Engineer: A histidine on one strand of the target lies against both a proline and a glutamate from our nanobody's CDR3. The target is tRNA pseudouridine synthase A from Gemmatimonadota.

Target sequence: MNAVKDNRLKLILHYDGSAFHGWQIQPEERTVQGELEAALEQLTSTHRPVIGSGRTDRGVHATGQVAVASLPNTWQPKKLEKALSAVLPKDIWIKSVEPASPGFHPRYDAVTRTYLYQLGLSSEARSPFHRHWCWPLAKPLEKRLLQSAAGTILGEHSFKAFAKSGQPERGDGCTVHESSWEPWEDLGLMLRVTADRFLHHMVRYLVGTMVDIAGGKRPLEDLPRLLQEPDGKLRTSPPAPPTGLFLHHVTYPARSSVRSSSSTNK

Starting nanobody: EVQLLESGGGEVQPGGSLRLSCAASGFTISDYWMHWYRQAPGKQREWVSTISYDGRTVYAESVKGRFTISRDNAKNTLYLQMSSLRAEDTAVYYCARPPRSFGDDEVWGQGTLVTVKP

Computed backbone of the complex, before any changes:
């Protein structure tokens, strides 16, 4: 007897990354993908691979990760949303479930990704209620230098210098569409950065370098040099801790969105 | 209600010019990064240009020097002035408001078709 045809379902999810060894399944490690696949197997009694829009490293959070899985068509979006809420651990939250086209690919169809990085500048950022969601520097930085550094990366550049080595097959060109530091509550500043793609550890290396620039530990001119001379001797500052980093949003073509209602919410 | 409504598309000869408009309602465009994207038949949607809340502009290399993004804050309208149009510029053009860090969701317009005839 043939089973019911599968539906592709698109998940938008949040996760607190602190207790995960990243998104991607690894042997003997707790990962976000692993928890999702385990939950889907529990619900459907079959293995259901989950594909994400992008990997997040160990300790990195998300407020807009996009994932896709194929389930029997008896599973409708609202039914799955409720069922996943009941079985997933508390550090993963399903914001929404919606249909996806049969050809939808969350990684390859993505047009841009937006990351946020929360930088704690006040002493209150070290409170247990804040420190887990930011880099709790708790010291002043030159805000004008942070903004100048953020502006330097706009447009198309090689970001090879801001990537973990050992990825020779991929290109290192990225096009940054947005880059600015915005207020983060009364606690500090938050980098907003949007690009067509990001290299491994890229945002964390960028933030680490921008913070050192704004703290007077290296000149602003190091940033354009790192972009222009990726194979030179100049190196980035150490990468910023993952505690402040959030995968916030992924932009898709209109065709992957089934919408005609009011202008809010997707 | 938040809306984006594009207009100004049409057919044009190679080397010609068009100005696209994107009328925004329900929010103030000068508070946001605003974008133009395009999608040619059978292709992925691609980013074209961005204007920041403080007026900085960024362009895709394929359109740099030919396209100009701008806005009129009094009319709450985003523009894309396109010149020296080429066949490869044929696409549906979309304006977009990105989500904010807190609260505001992503908004897209319906798109406007630009056809550059061979």
């Amino acid at each position: 007897m043939n089973a019911v045809k599968d539906n592709r379902l698109k998940l938008i999810l949040h996760y607190d990354g602190s207790a995960f060894h990243g998104w991607q399944i690894q042997p003997e490690e707790r990962t976000v993908q692993g928890e999702l696949e385990a939950a889907l197997e529990q619900l459907t009694s079959t293995h259901r691979p989950v594909i994400g829009s992008g990997r997040t490293d160990r300790g990195v959070h998300a407020t807009g990760q996009v994932a896709v899985a194929s389930l029997p068509n008896t599973w409708q979006p609202k039914k799955l949303e409720k069922a996943l809420s009941a079985v997933l651990p508390k550090d993963i939250w399903i914001k929404s479930v919606e249909p996806a086209s049969p050809g939808f690919h969350p990684r390859y169809d993505a047009v841009t990704r937006t990351y946020l990085y929360q930088l704690g500048l006040s002493s209150e950022a070290r409170s247990p209620f804040h420190r887990h969601w930011c880099w709790p520097l708790a010291k002043p930085l030159e805000k004008r230098l942070l903004q100048s550094a953020a502006g330097t990366i706009l447009g198309e550049h090689s970001f090879k210098a801001f990537a973990k080595s050992g990825q020779p097959e991929r290109g290192d060109g990225c096009t940054v569409h947005e880059s600015s530091w915005e207020p983060w509550e009364d606690l500090g500043l938050m980098l907003r950065v949007t690009a067509d793609r990001f290299l491994h550890h890229m945002v964390r290396y960028l933030v680490g370098t921008m913070v050192d620039i704004a703290g007077g530990k290296r000149p602003l001119e190091d940033l354009p040099r790192l972009l222009q001379e990726p194979d030179g001797k100049l190196r980035t500052s150490p990468p910023a801790p993952p505690t402040g980093l959030f995968l916030h949003h992924v932009t898709y073509p209109a065709r992957s969105s089934v919408r005609s209602s009011s202008s809010t919410n997707k | 209600e938040v809306q984006l409504l594009e207009s100004g598309g049409g057919e044009v000869q190679p080397g010609g010019s068009l100005r696209l408009s994107c009328a925004a309602s329900g929010f103030t465009i000068s508070d946001y990064w605003m974008h133009w994207y395009r999608q040619a038949p059978g292709k992925q949607r691609e980013w074209v240009s961005t204007i920041s809340y403080d007026g900085r502009t960024v362009y895709a290399e394929s359109v740099k020097g030919r396209f100009t993004i701008s806005r009129d804050n009094a009319k709450n309208t985003l523009y894309l002035q396109m010149s020296s149009l080429r066949a490869e510029d044929t696409a549906v053009y979309y304006c977009a408001r990105p989500p904010r860090s807190f609260g505001d969701d992503e908004v897209w317009g319906q798109g406007t078709l630009v056809t550059v005839k061979p």

Numbering runs sequentially along each chain, with no antibody scheme. What does the starting interface look like?

Analyst: Every structure, and every gain, loss or tie in binding, is a computational estimate rather than a measurement. That histidine is target His249. Binder Pro99 and Glu106 rest against it, and Glu106 hydrogen bonds to both it and target Thr251, which binder Trp108 also touches. The backbones of binder Pro99 and Arg100 bond to target Arg192 and His248, respectively.

In CDR1, Trp33 and His35 meet target Glu178, while Val58 in CDR2 touches target Leu154. The framework takes part too, with Tyr37 against target Val111 and Thr112, and Trp47 against target Thr175 and His177.

Engineer: For the binder's Trp33→Ile candidate, which way does predicted binding move, if at all?

Analyst: Predicted binding deteriorates. Trp33 lies across target Glu178 and Ser179, and with isoleucine the nanobody cannot be placed reliably on the target. A small branched side chain probably cannot replace the broad indole ring on this strand. Trp33 stays.

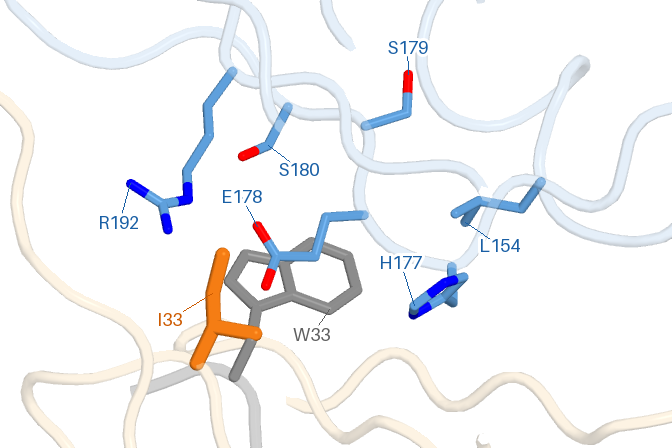
Trp33→Ile, with the old side chain gray, the new one orange and target residues blue, including Leu154, Glu178 and Ser179. These views use one predicted model apiece and draw its polar contacts as dashes; some don't hold up in repeat predictions, and the text doesn't count them.

Engineer: Tell me if Ser101→Arg compromises modelled binding.

Analyst: No, modelled binding is intact, at about the same level. This CDR3 serine grazes target Leu116, Met190 and His248, and arginine grazes only His248. The long, positive side chain finds no firm partner, and the starting sequence remains the best design so far.

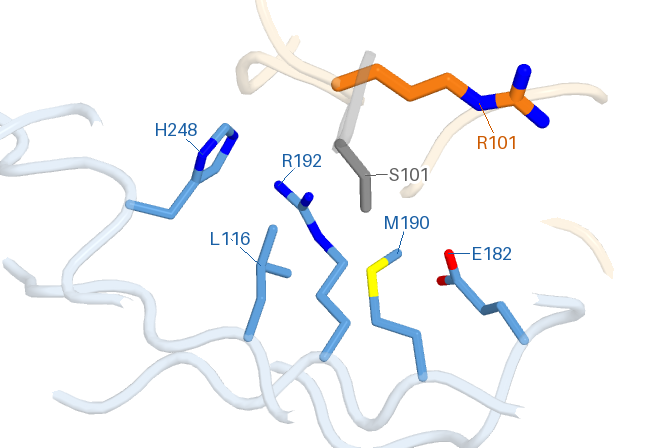
Ser101→Arg, with target Leu116, Glu182, Met190, Arg192 and His248.

Engineer: What happens to computed affinity when Val107→Asn is introduced?

Analyst: Computed affinity falls. Val107, in CDR3, has no lasting contact with the target, yet the asparagine candidate has no dependable bound arrangement. The contacts don't explain this, though valine might support the base of the loop. We keep it.

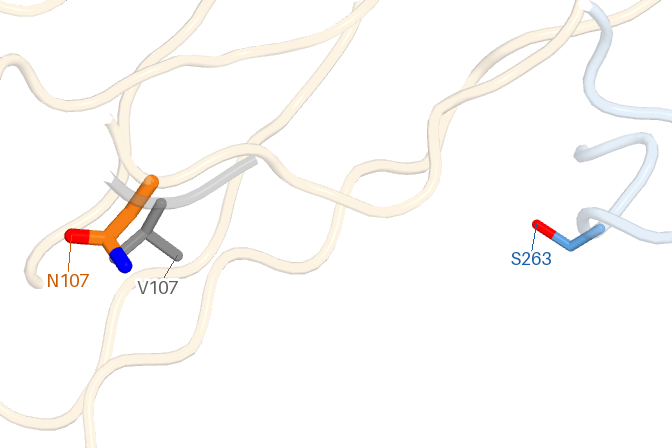
Val107→Asn, with target Ser263.

Engineer: Give me the direction of any change for Phe102→Asn.

Analyst: Binding is predicted to stay about the same. Neither residue holds a contact with the target from this CDR3 position, so in this design the ring seems to add little. The starting sequence carries on.

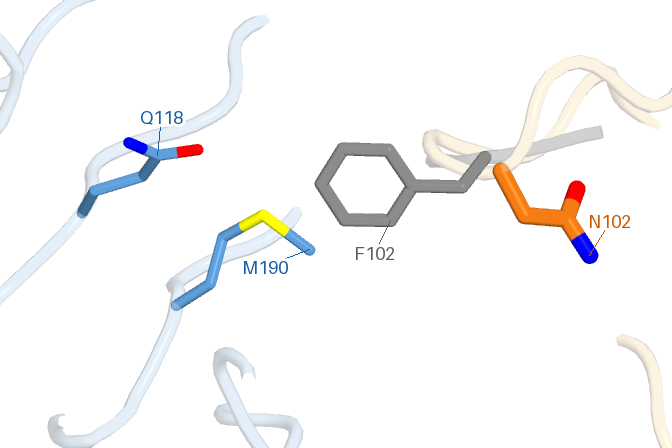
Phe102→Asn, with target Gln118 and Met190.

Engineer: Is Glu106→Asp expected to compromise binding?

Analyst: It isn't; it is predicted to strengthen it. Aspartate keeps the hydrogen bonds to target His249 and Thr251 and sits snugly against both, where glutamate did so only with His249. Binder Trp108 also gains a hydrogen bond to the backbone of target Tyr252 and a contact with Pro253.

The charge is unchanged and the side chain is one carbon shorter, which may draw this end of the loop closer to the target strand. This candidate becomes the best design so far.

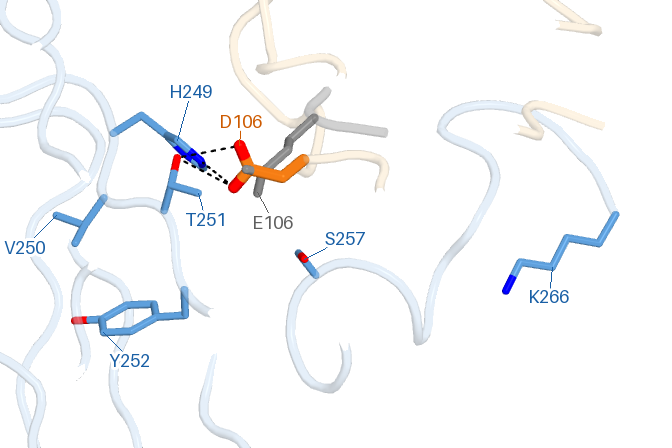
Glu106→Asp, with target residues including His249, Val250, Thr251 and Tyr252.

Engineer: With Asp106 in place, what does Ile29→Phe do to predicted affinity?

Analyst: Predicted affinity rises. Neither side chain at this CDR1 position makes steady contact with the target, but the interface shifts elsewhere. Binder Pro98 comes to rest on target Glu178, and the Arg100 backbone bonds to target Arg192. Meanwhile, binder Tyr53 loses a hydrogen bond to target Ser180, and binder Arg56 loses one to the backbone of target Ser179.

The effect looks indirect, perhaps through the larger ring changing how the loops sit. Phe29 is carried forward with Asp106.

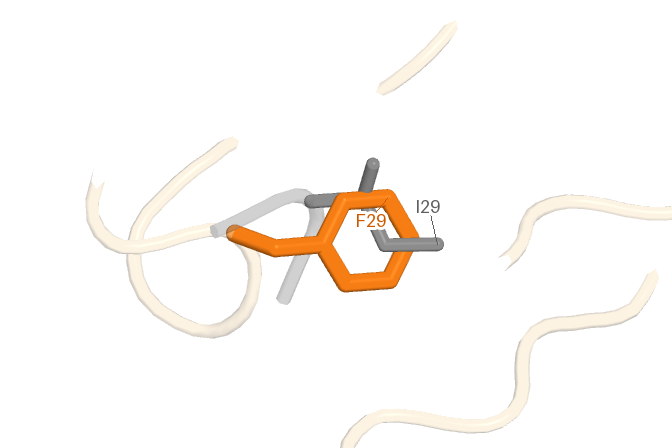
Ile29→Phe, with no target residue near enough to be drawn.

Engineer: For Ser101→Asp, which way does the prediction go?

Analyst: Modelled binding deteriorates sharply. Serine and aspartate both just brush target His248, so the contacts offer no explanation. Arginine was tolerated here in the starting design, which suggests a problem with negative charge, possibly because the binder loop already carries Asp104, Asp105 and Asp106. Ser101 stays.

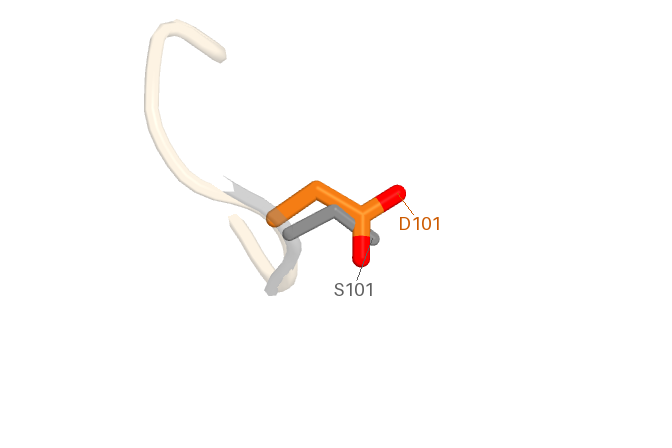
Ser101→Asp, with no target residue within drawing range.

Engineer: Tell me whether Asp106→Ser compromises predicted binding.

Analyst: Yes, predicted binding is badly compromised. Serine keeps the hydrogen bond to target Thr251, but loses the one to His249 and the close fit against both. Glutamate and aspartate each engage the pair, so I infer that this spot favors a carboxylate able to bridge them. Asp106 is retained.

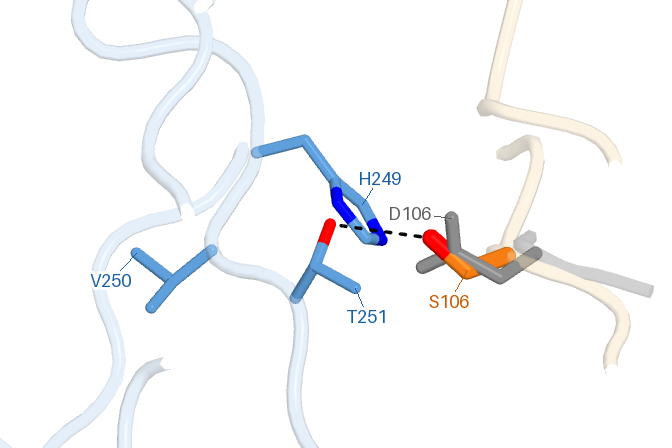
Asp106→Ser, with target His249, Val250 and Thr251.

Engineer: What happens to expected affinity with Val58→Trp?

Analyst: Expected affinity falls steeply. Valine makes a compact hydrophobic contact with target Leu154, whereas the tryptophan candidate yields no trustworthy complex. Tryptophan is hydrophobic too, but it may be too bulky for the space. Val58 stays.

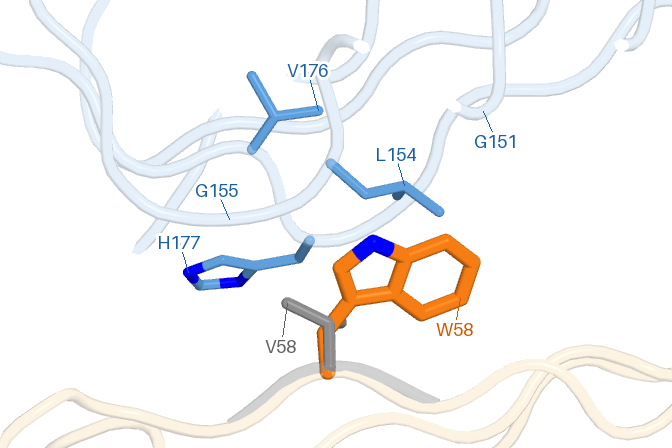
Val58→Trp laid onto the earlier design's pose, with target residues including Leu154, Val176 and His177.

Engineer: And the direction of any change for Arg100→Val?

Analyst: Computed binding deteriorates greatly. In the best design so far, Arg100 bonds to target Arg192 through its backbone, and with valine no convincing binding geometry emerges. Valine has the same backbone groups, but its branching might disfavor the loop shape that presents them. The substitution is dropped.

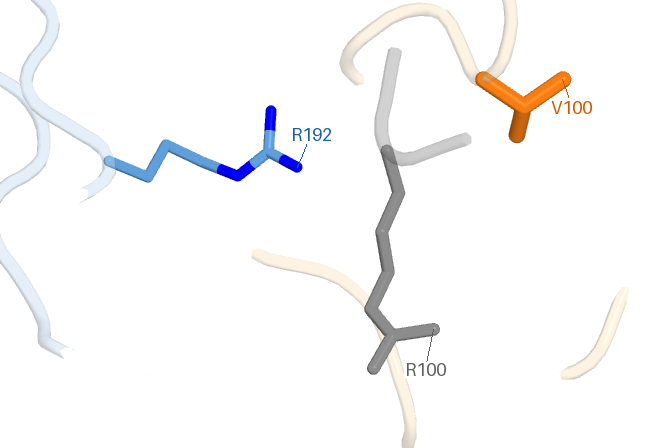
Arg100→Val laid onto the earlier design's pose, with target Arg192.

Engineer: Does Arg100→Asn compromise modelled binding?

Analyst: Yes, modelled binding is severely compromised, and again the nanobody's placement is uncertain. Asparagine is polar and doesn't branch next to the backbone, so branching alone cannot account for both results. Arginine's length or positive charge may help organize this acidic loop, although its backbone contact doesn't establish that. Arg100 stays.

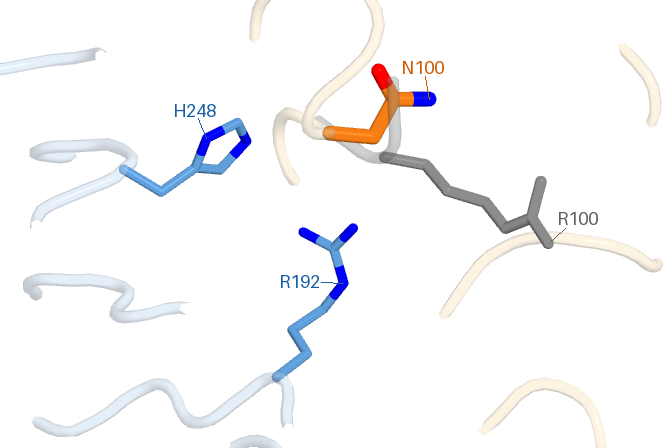
Arg100→Asn overlaid on the earlier design's pose, with target Arg192 and His248.

Engineer: How does predicted affinity respond to Thr50→Arg?

Analyst: Predicted affinity falls a long way. Thr50, in CDR2, only skims target His177, and the arginine candidate settles into no reliable orientation. A light contact need not mean spare room, and a long, charged side chain may crowd this part of the interface. We keep threonine.

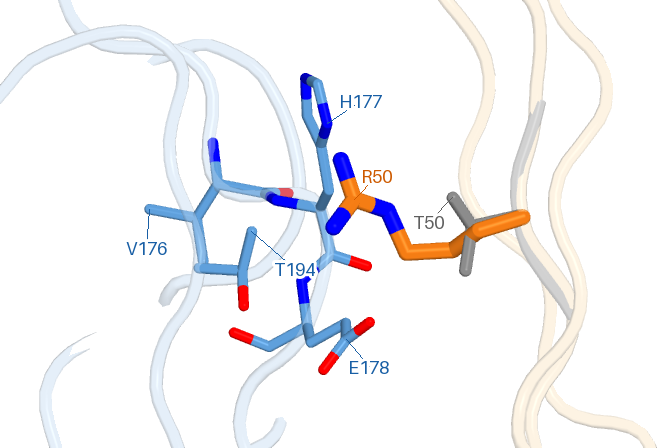
Thr50→Arg laid onto the earlier design's pose, with target Val176, His177, Glu178 and Thr194.

Engineer: For Gly103→His, indicate the direction of any change in computed binding.

Analyst: Computed binding improves. Glycine and histidine alike make only glancing contact with target Lys95, but the backbone of neighboring binder Phe102 gains a hydrogen bond to that lysine. Replacing flexible glycine may steady CDR3 in a shape that offers this bond. His103 joins Phe29 and Asp106 in the best design so far.

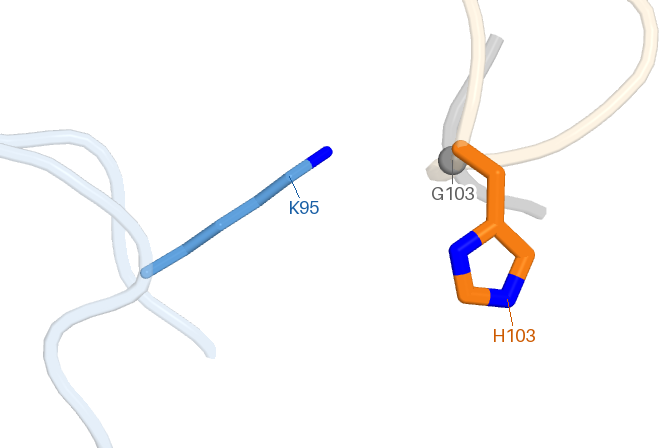
Gly103→His, with target Lys95.

Engineer: Tell me if Val58→Asn is predicted to compromise binding.

Analyst: Yes, the predicted loss is large. Asparagine still touches target Leu154 and even adds a hydrogen bond to the backbone of target Val176, while binder Trp108 loses its contact with target Pro253. The new bond may not repay the cost of putting a polar amide against leucine, or it may tilt the nanobody. Val58 is kept.

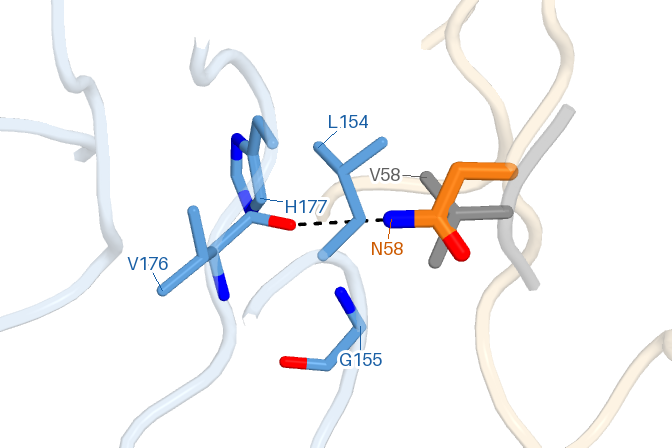
Val58→Asn, with target Leu154, Gly155, Val176 and His177.

Engineer: What happens to modelled affinity when Tyr53→Asn goes in?

Analyst: Modelled affinity holds steady. This CDR2 tyrosine only brushes target Ser180 in the current design. Asparagine has no lasting contact, while binder Trp33 picks up one with Ser180. Little seems to be lost or gained, and the best design so far keeps Tyr53.

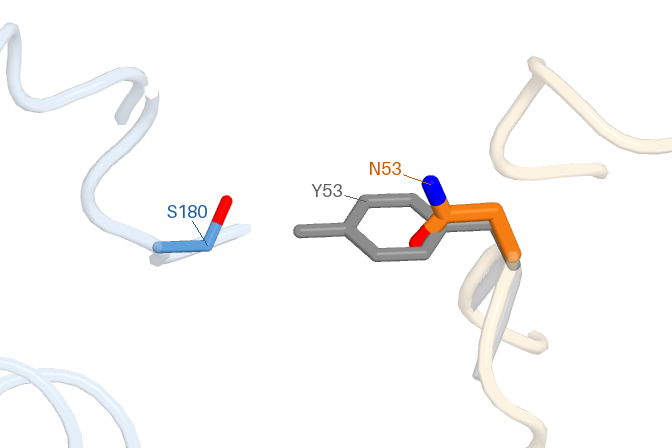
Tyr53→Asn, with target Ser180.

Engineer: Which way, if any, does Asp105→Tyr move expected binding?

Analyst: Expected binding deteriorates. Asp105 has a faint contact with target His249, and tyrosine makes no steady one. So small a change hardly explains the result, though losing the charge or adding a ring could disturb CDR3. Asp105 stays.

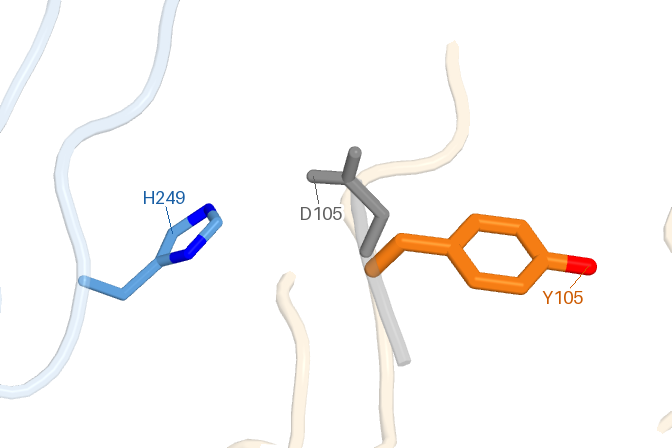
Asp105→Tyr, with target His249.

Engineer: Which design ranks best overall?

Analyst: The one carrying Ile29→Phe + Gly103→His + Glu106→Asp. Its predicted binding is far better than that of the start, and its interface is modelled with confidence.

Final sequence: EVQLLESGGGEVQPGGSLRLSCAASGFTFSDYWMHWYRQAPGKQREWVSTISYDGRTVYAESVKGRFTISRDNAKNTLYLQMSSLRAEDTAVYYCARPPRSFHDDDVWGQGTLVTVKP

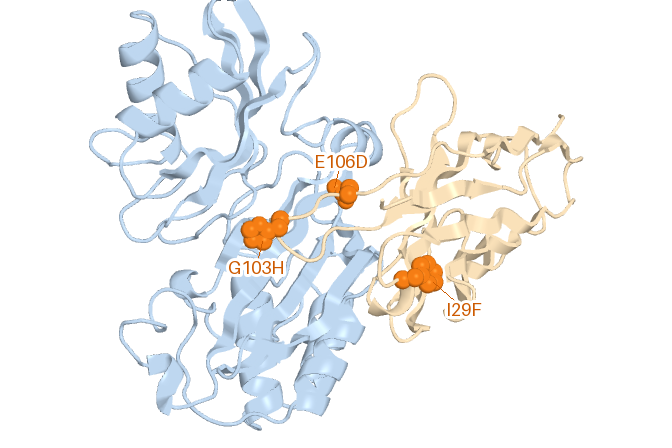
The whole final complex, with the target pale blue, the binder pale orange and the side chains that differ from the start as orange spheres.

Engineer: What does this target want from a binder?

Analyst: The predictions favor a short carboxylate at binder position 106, bridging target His249 and Thr251. Around it, binder Pro99 rests on His249, and Trp108 covers target Thr251, Pro253 and Ala254 while bonding to the Tyr252 backbone.

On the other main patch, they favor a broad aromatic at 33, spanning target Leu154, Glu178 and Ser179, and a compact hydrophobic side chain at 58 against Leu154. Binder His35 bonds to Glu178, and framework Tyr37, Arg45 and Trp47 add contacts, though no candidate tests those four.

CDR3 also binds through its backbone, from Arg100 to target Arg192 and from Phe102 to target Lys95. Phe102 lies against target His14 and Thr63 in the final design, so its earlier tolerance of asparagine may no longer hold. Arginine at 100, histidine at 103, valine at 107 and phenylalanine at 29 are favored, probably for their effects on loop shape.

The predictions argue against isoleucine at 33, serine at 106, a bulky ring or polar amide at 58, arginine at 50, aspartate at 101 and tyrosine at 105. Several of those positions scarcely touch the target, so a light contact should not be taken as freedom to substitute.